The target was a DksA C4-type domain-containing protein: MSEPGILLTARALVLHDLAARGFDDAVTVSALEDAVAERQWWLDQWPDGAEHIAGLVAQDMQDRLTDSGVRWPRCTACDDLNDHELRIEPELGPDPHWVCERAGISVSRLGQLT

The starting binder was a nanobody (VHH) of 125 residues: EVQLVESGGGLVQPGGSLTLSCAASGFTVSTYAAAWYRQAPGKKRELVAGILTDDVMLYMDSVKGRFTISRDNAKNSVYLQMNSLRAEDTAVYYCATTSGRRATRAILDGEDLLWGQGTLVTVSS

The two are predicted to dock like this:
Amino acid sequence: MSEPGILLTARALVLHDLAARGFDDAVTVSALEDAVAERQWWLDQWPDGAEHIAGLVAQDMQDRLTDSGVRWPRCTACDDLNDHELRIEPELGPDPHWVCERAGISVSRLGQLT
Amino acid sequence: EVQLVESGGGLVQPGGSLTLSCAASGFTVSTYAAAWYRQAPGKKRELVAGILTDDVMLYMDSVKGRFTISRDNAKNSVYLQMNSLRAEDTAVYYCATTSGRRATRAILDGEDLLWGQGTLVTVSS
């Protein structure tokens, strides 16, 4: 499995889901590039972690956006009156999903958000 | 008071083995993620191995197959079994822990961790 292919795939999946919610501006894309680069170092030190990289990059971006006061991705799948974001589950795993924790619903696979 | 106390470090010959222990007090290790980090002289502290709240274990490539992390909930302790030790394993070894939803990334990134005092492992002829 190619390291460049794994990182490119992670970037593509996360970028898709960012763009799906309107977060494809240059600042956000630059932050995504930084998050991918940080996980490149981890892949060198932890090759068995390759299958987890996409989910980790998604969580990295969620934290960066939260730090700037942005909730991403907003949940549109439940009737909760309070605005909240989806979370990646499992935190480590080869098939991360966006999950609404409040309703217990898997909304989509990472990379397929609408 | 919440504390982690490492023990079991010492001098060992290349190819030898050591077991490091990390005794927790003031909290229950079964609900926390834990990790071993190490710091060689003049180098940054680096992750060695981690164990998550669901007992998923991870190992950095430099130690995989040689080191084993484990948790003993009855003794409220975390262990690192180190086999086939090499000179480059010489370092101060730190136990670290955290809880909450970001525990996995905290363990991976070395942020927002509670740290022990460290125990020295020297691998030398």

The site on the target combined a hydrophobic patch (Trp42, Trp46, Leu56 and Leu92) with polar and charged residues, including Arg39, Asp48, Gln59, Asp60, Asp63 and Glu91. The nanobody met it with CDR3, CDR2 and part of its framework. Numbering is sequential along each chain and follows no antibody scheme. Nothing here was measured: the structures and all effects on binding were computed. Each step was made on the current lead, meaning the best design so far, and compared with it.

The first step swapped arginine 102 to histidine in CDR3, where the arginine formed a salt bridge with the target's Asp63. The variant scored below the starting design. It had no reliable bound pose, so the cause was unclear, though a short, rigid ring may have fitted this spot poorly.

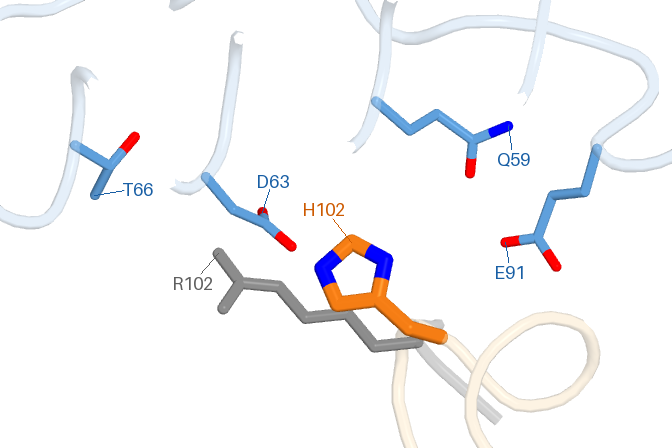
Arginine 102 to histidine, with the old side chain in gray, the new one in orange, and target Gln59, Asp63, Thr66 and Glu91 in blue. Here and below, any dashes link polar atoms that lie close in one sampled model; the text counts only contacts that most of the models share.

Next came leucine 58 to tryptophan in CDR2. The leucine rested against the target's Trp46. This swap was computed to be unfavorable, and the new ring could not be placed with confidence. An indole was plausibly too bulky for a space that suited leucine.

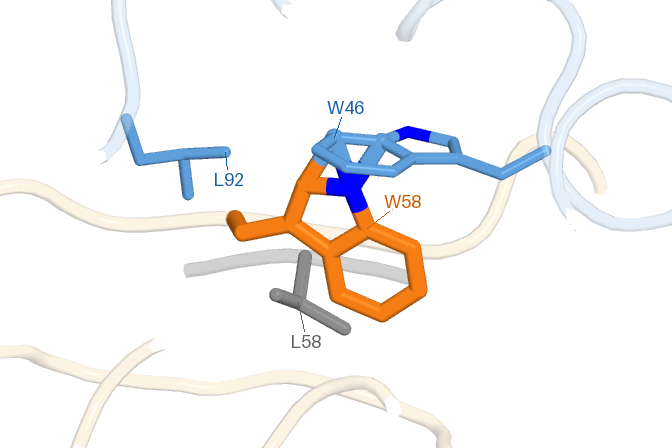
Leucine 58 to tryptophan beside target Trp46 and Leu92.

The third step changed leucine 108 to phenylalanine, at a CDR3 position nestled among the target's Trp42, Trp46 and Leu56. The modelled interaction got weaker and the pose became uncertain. Both side chains are hydrophobic, which suggested that shape mattered here: a flat ring cannot fill a hollow the way a branched chain does.

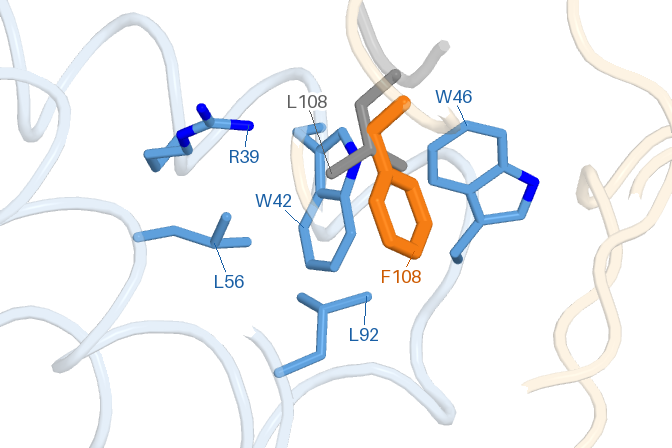
Leucine 108 to phenylalanine among target Trp42, Trp46 and Leu56.

Leucine 108 to phenylalanine was then paired with aspartate 109 to tyrosine. Next to the leucine's hydrophobic contacts, the aspartate made a salt bridge with target Arg39 and a hydrogen bond to Trp42, while lying near the like-charged Asp60. The pair scored far below the starting design, with no dependable pose. Since it fared worse than the phenylalanine alone, the tyrosine probably added a penalty, perhaps by leaving Arg39 without its partner.

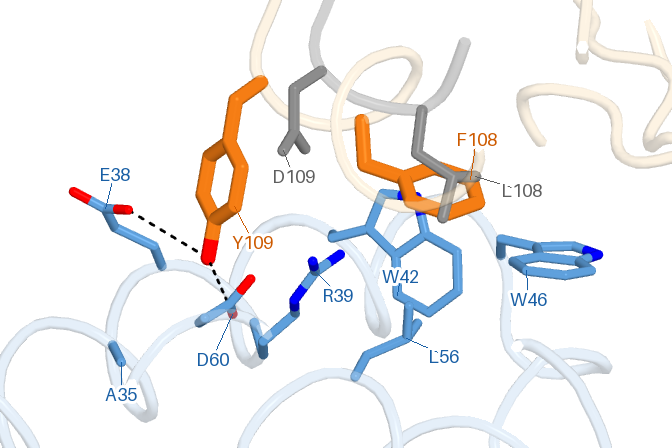
Leucine 108 to phenylalanine and aspartate 109 to tyrosine, with target Arg39, Trp42, Trp46, Leu56 and Asp60.

Another double swap combined leucine 52 to tyrosine with aspartate 109 to valine. The CDR2 leucine touched the target's Leu92, and the aspartate engaged its Arg39 and Trp42. Together the swaps were expected to hurt badly, and the binding geometry was left unresolved. Valine cannot form a salt bridge and tyrosine may have crowded Leu92, but the two effects could not be separated.

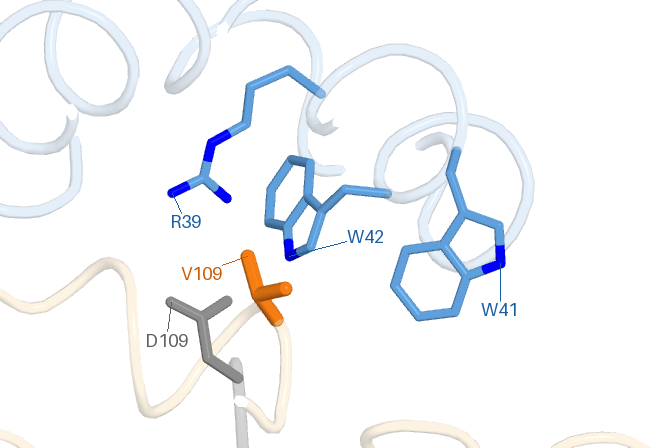
Aspartate 109 to valine near target Arg39, Trp41 and Trp42.

The sixth step took arginine 105 to histidine. This CDR3 arginine lay along the target's Gln59 and paired with its Asp63. The result scored below the starting design, which remained the current lead. No trustworthy contacts emerged, but histidine, being shorter and mostly neutral, was probably a poorer partner for an acidic surface.

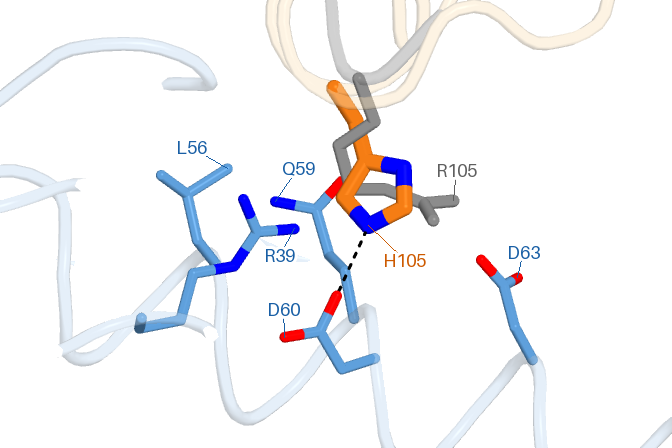
Arginine 105 to histidine facing target Gln59, Asp60 and Asp63.

Two CDR3 swaps followed together, threonine 104 to leucine and alanine 106 to arginine. The threonine hydrogen-bonded to the target's Glu91 and touched both it and Leu92, while the alanine had no lasting contact. The modelled interaction got stronger, and this variant became the current lead. Leu104 lay against target Trp46, Leu56 and Leu92, whereas Arg106 found no steady partner. The binder's Arg102 also gained a hydrogen bond and packing with target Gln62 and a salt bridge with Glu85. Better coverage of the hydrophobic patch was a likely explanation, although neither swap was tested alone.

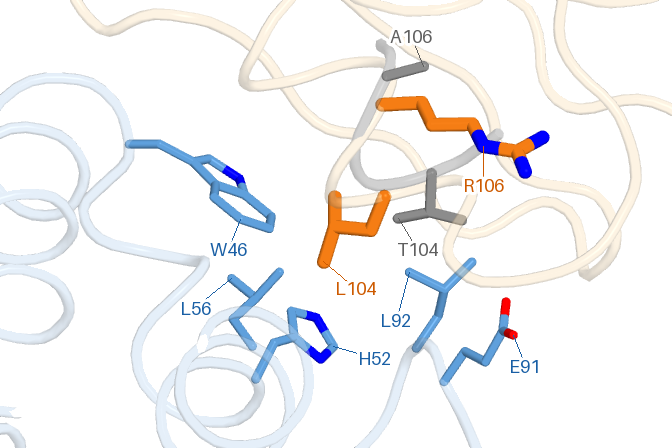
Threonine 104 to leucine and alanine 106 to arginine, with target Trp46, Leu56, Glu91 and Leu92.

On that background, the next swap was arginine 102 to glutamine. The arginine now had salt bridges to target Asp63 and Glu85, a hydrogen bond and packing with Gln62, and a backbone hydrogen bond to Glu91. The change was computed to be favorable and was carried forward. Gln102 kept the backbone bond and settled against target Gln59, giving up both salt bridges and the Gln62 contacts. That did not readily explain the gain. It did suggest that positive charge was dispensable here, and that histidine had suffered from its shape or from the earlier background.

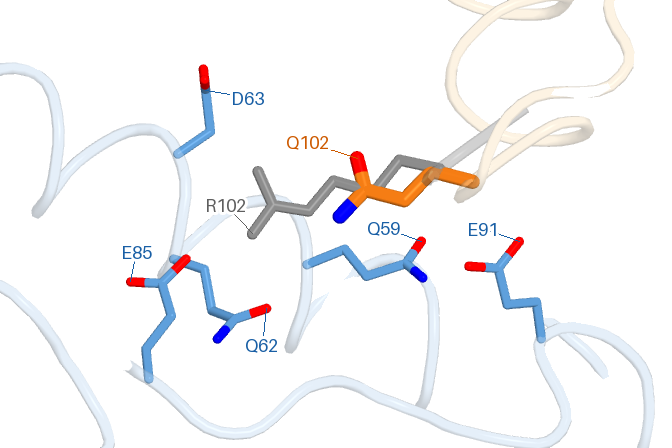
Arginine 102 to glutamine amid target Gln59, Gln62, Asp63, Glu85 and Glu91.

The ninth step changed aspartate 54 to phenylalanine, at a CDR2 position with no consistent target contact. It scored far below the current lead and gave no reliable pose. No lost contact accounted for this, though the aspartate may have helped shape its own loop, as aspartates in turns often do.

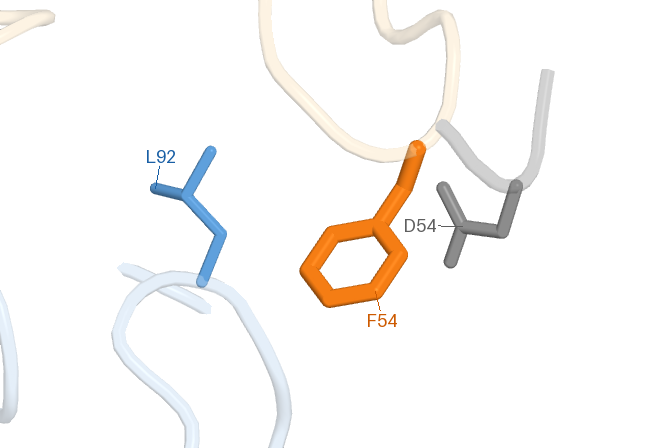
Aspartate 54 to phenylalanine, with target Leu92.

Then came alanine 103 to lysine in CDR3, where the alanine's backbone hydrogen-bonded to the target's Glu91. The modelled interaction got much weaker, and the lysine's contacts could not be established. A nearby acid might seem to invite a positive charge, but this part of the loop may have had room only for a small side chain.

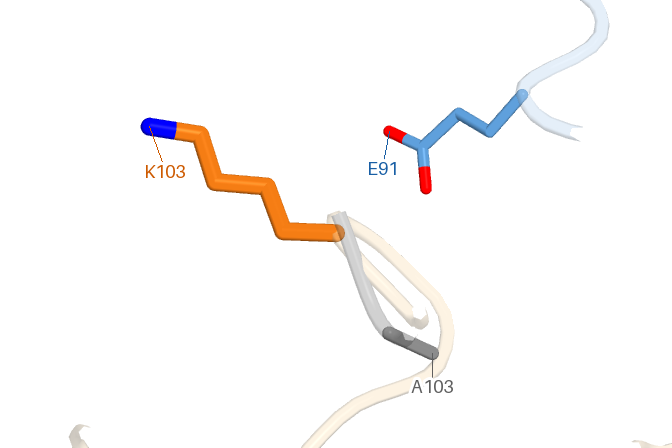
Alanine 103 to lysine near target Glu91, with the variant laid onto the earlier design's pose.

Aspartate 54 to phenylalanine was next combined with aspartate 109 to tryptophan. In the current lead, Asp54 had no steady partner, while Asp109 paired with target Arg39 close to Asp60. The combination was computed to be strongly unfavorable, and its pose was doubtful. Because the phenylalanine alone had already caused a large drop, this said little about the tryptophan.

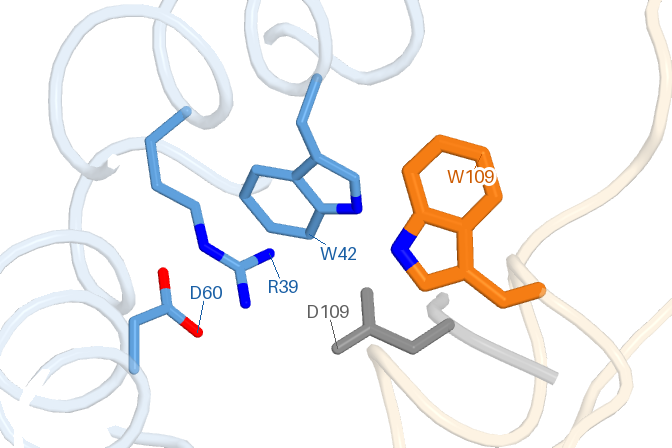
Aspartate 109 to tryptophan beside target Arg39, Trp42 and Asp60.

The twelfth step swapped arginine 105 to tyrosine. By now the arginine bridged to both Asp60 and Asp63 of the target and lay against Leu56 and Gln59, with the like-charged Arg39 nearby. The swap was expected to hurt considerably, and no clear binding mode emerged. Together with the histidine result, it suggested that this acidic stretch of helix favored a long, flexible, positive side chain over a ring.

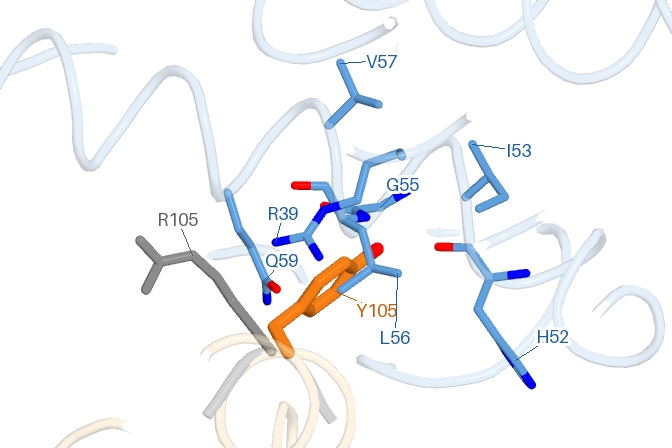
Arginine 105 to tyrosine, laid onto the earlier design's pose, near target Arg39, Leu56 and Gln59.

Aspartate 109 to glycine came next, again at the position paired with the target's Arg39. The variant scored far below the current lead and could not be positioned reliably. As a single swap, it isolated the aspartate's importance. The salt bridge probably outweighed any repulsion from target Asp60, though glycine could also have loosened the loop.

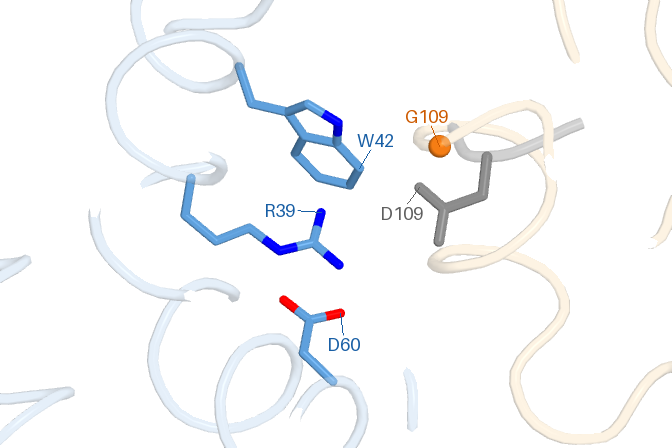
Aspartate 109 to glycine, with target Arg39, Trp42 and Asp60.

The following step changed leucine 58 to serine, where the leucine still leaned on the target's Trp46. The modelled interaction got far weaker, leaving the pose unsettled. Serine was probably too small and polar to cover the indole. With tryptophan also unfavorable, a medium-sized hydrophobic residue seemed the best fit.

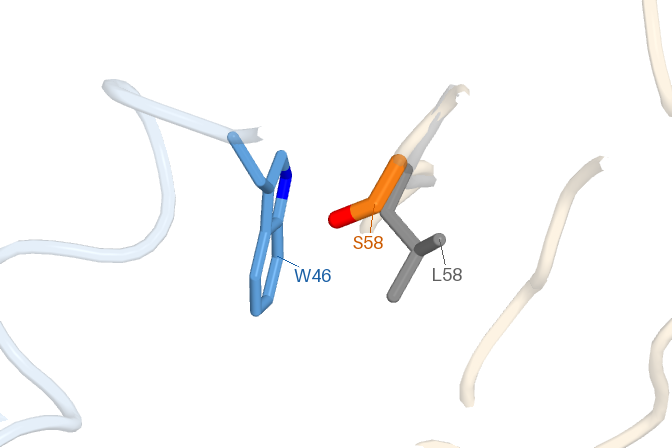
Leucine 58 to serine next to target Trp46, with the variant laid onto the earlier design's pose.

Leucine 104 to tryptophan was then tried with aspartate 109 to glutamate. The leucine touched target Trp46, Leu56 and Leu92, and the aspartate paired with Arg39. This was computed to be highly unfavorable, with no dependable contacts to inspect. The swaps preserved hydrophobicity and charge, respectively, so added size at either position or both may have been the problem.

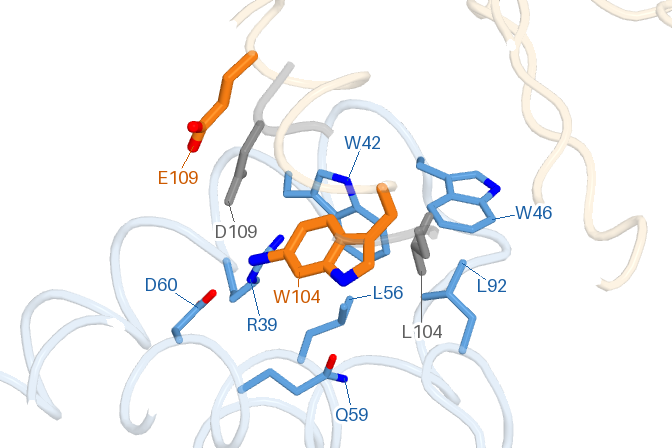
Leucine 104 to tryptophan and aspartate 109 to glutamate, with target Arg39, Trp42, Trp46, Leu56 and Leu92.

The sixteenth step made two CDR2 swaps, leucine 52 to aspartate and tyrosine 59 to phenylalanine. The leucine sat against target Leu92, and the tyrosine only grazed Trp46. The variant scored far below the current lead. Asp52 held no steady contact, while Phe59 made a backbone hydrogen bond to target Trp46 and the binder's Leu58 reached Leu92. In the framework, Leu47 and Met60 lost contact with target Trp42, Met60 also left Gln45, and Asp61 came near the target's like-charged Asp48. A charge in place of a hydrophobic contact may have shifted this whole face, but neither swap was isolated.

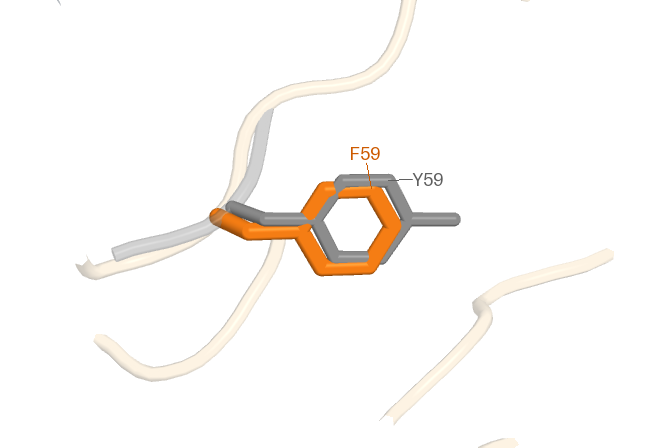
Tyrosine 59 to phenylalanine, with the old binder laid onto the new pose and no target residue near enough to draw.

Next was arginine 101 to tyrosine in CDR3. The arginine formed a salt bridge with the target's Glu101 but also pressed against its positively charged Arg87. This swap was expected to help, and the variant became the current lead. Tyr101 nestled against target Gln59, Arg87, Ile88 and Glu91, and hydrogen-bonded to Gln62 and the backbone of Ile88. Elsewhere, the binder's Arg105 lost its salt bridge to target Asp60. Relief of charge repulsion, along with a ring that could both pack and hydrogen-bond, probably outweighed the lost ion pairs.

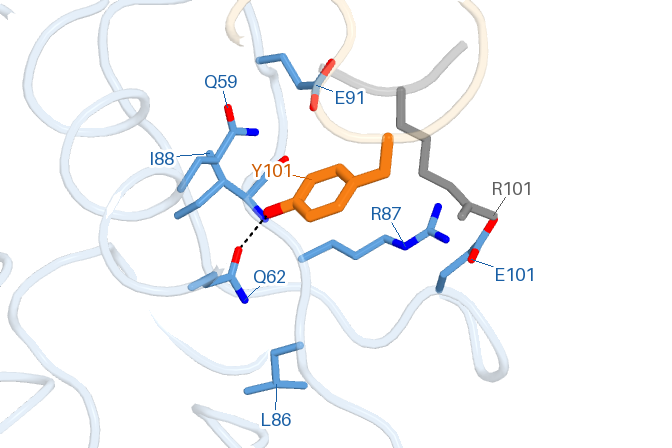
Arginine 101 to tyrosine among target Gln59, Gln62, Arg87, Ile88, Glu91 and Glu101.

Leucine 108 to alanine followed, with the leucine still seated among target Trp42, Trp46 and Leu56. The modelled interaction got much weaker, and no convincing pose remained. Alanine presumably left a gap where phenylalanine had been an awkward fit.

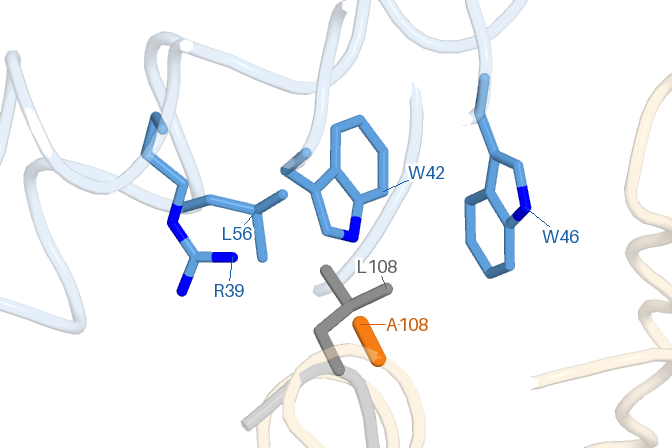
Leucine 108 to alanine, with target Arg39, Trp42, Trp46 and Leu56.

The best design overall carried arginine 101 to tyrosine, arginine 102 to glutamine, threonine 104 to leucine and alanine 106 to arginine. It scored far above the starting design, and its interface was predicted with confidence.

Its sequence was: EVQLVESGGGLVQPGGSLTLSCAASGFTVSTYAAAWYRQAPGKKRELVAGILTDDVMLYMDSVKGRFTISRDNAKNSVYLQMNSLRAEDTAVYYCATTSGYQALRRILDGEDLLWGQGTLVTVSS

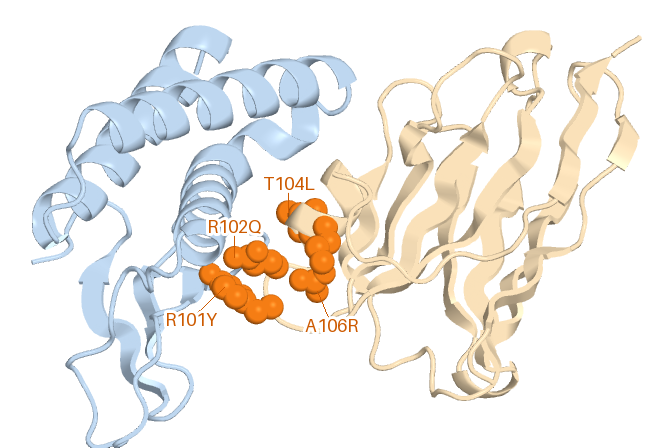
The whole final complex, with the target in pale blue, the binder in pale orange and the side chains that differ from the start as orange spheres.

Taken together, the predictions favored a binder that covered the target's hydrophobic patch with medium-sized aliphatic side chains: leucines at 58 and 108 and, on evidence from paired swaps, at 52 and 104. Around that core they favored Asp109 opposite target Arg39, Arg105 opposite target Asp63, and a tyrosine at 101 that packed and hydrogen-bonded beside target Arg87 and Ile88. Neutral glutamine suited position 102, while Arg106 had no evident role. Framework Leu47, Met60, Asp61 and Lys64 contacted the target from Trp42 to Asp48, but were never varied.

The predictions argued against bulky rings or very small residues at 58 and 108, rings at 105, removal of the aspartate at 109, lysine at 103, and phenylalanine at 54, even though that position made no steady contact with the target.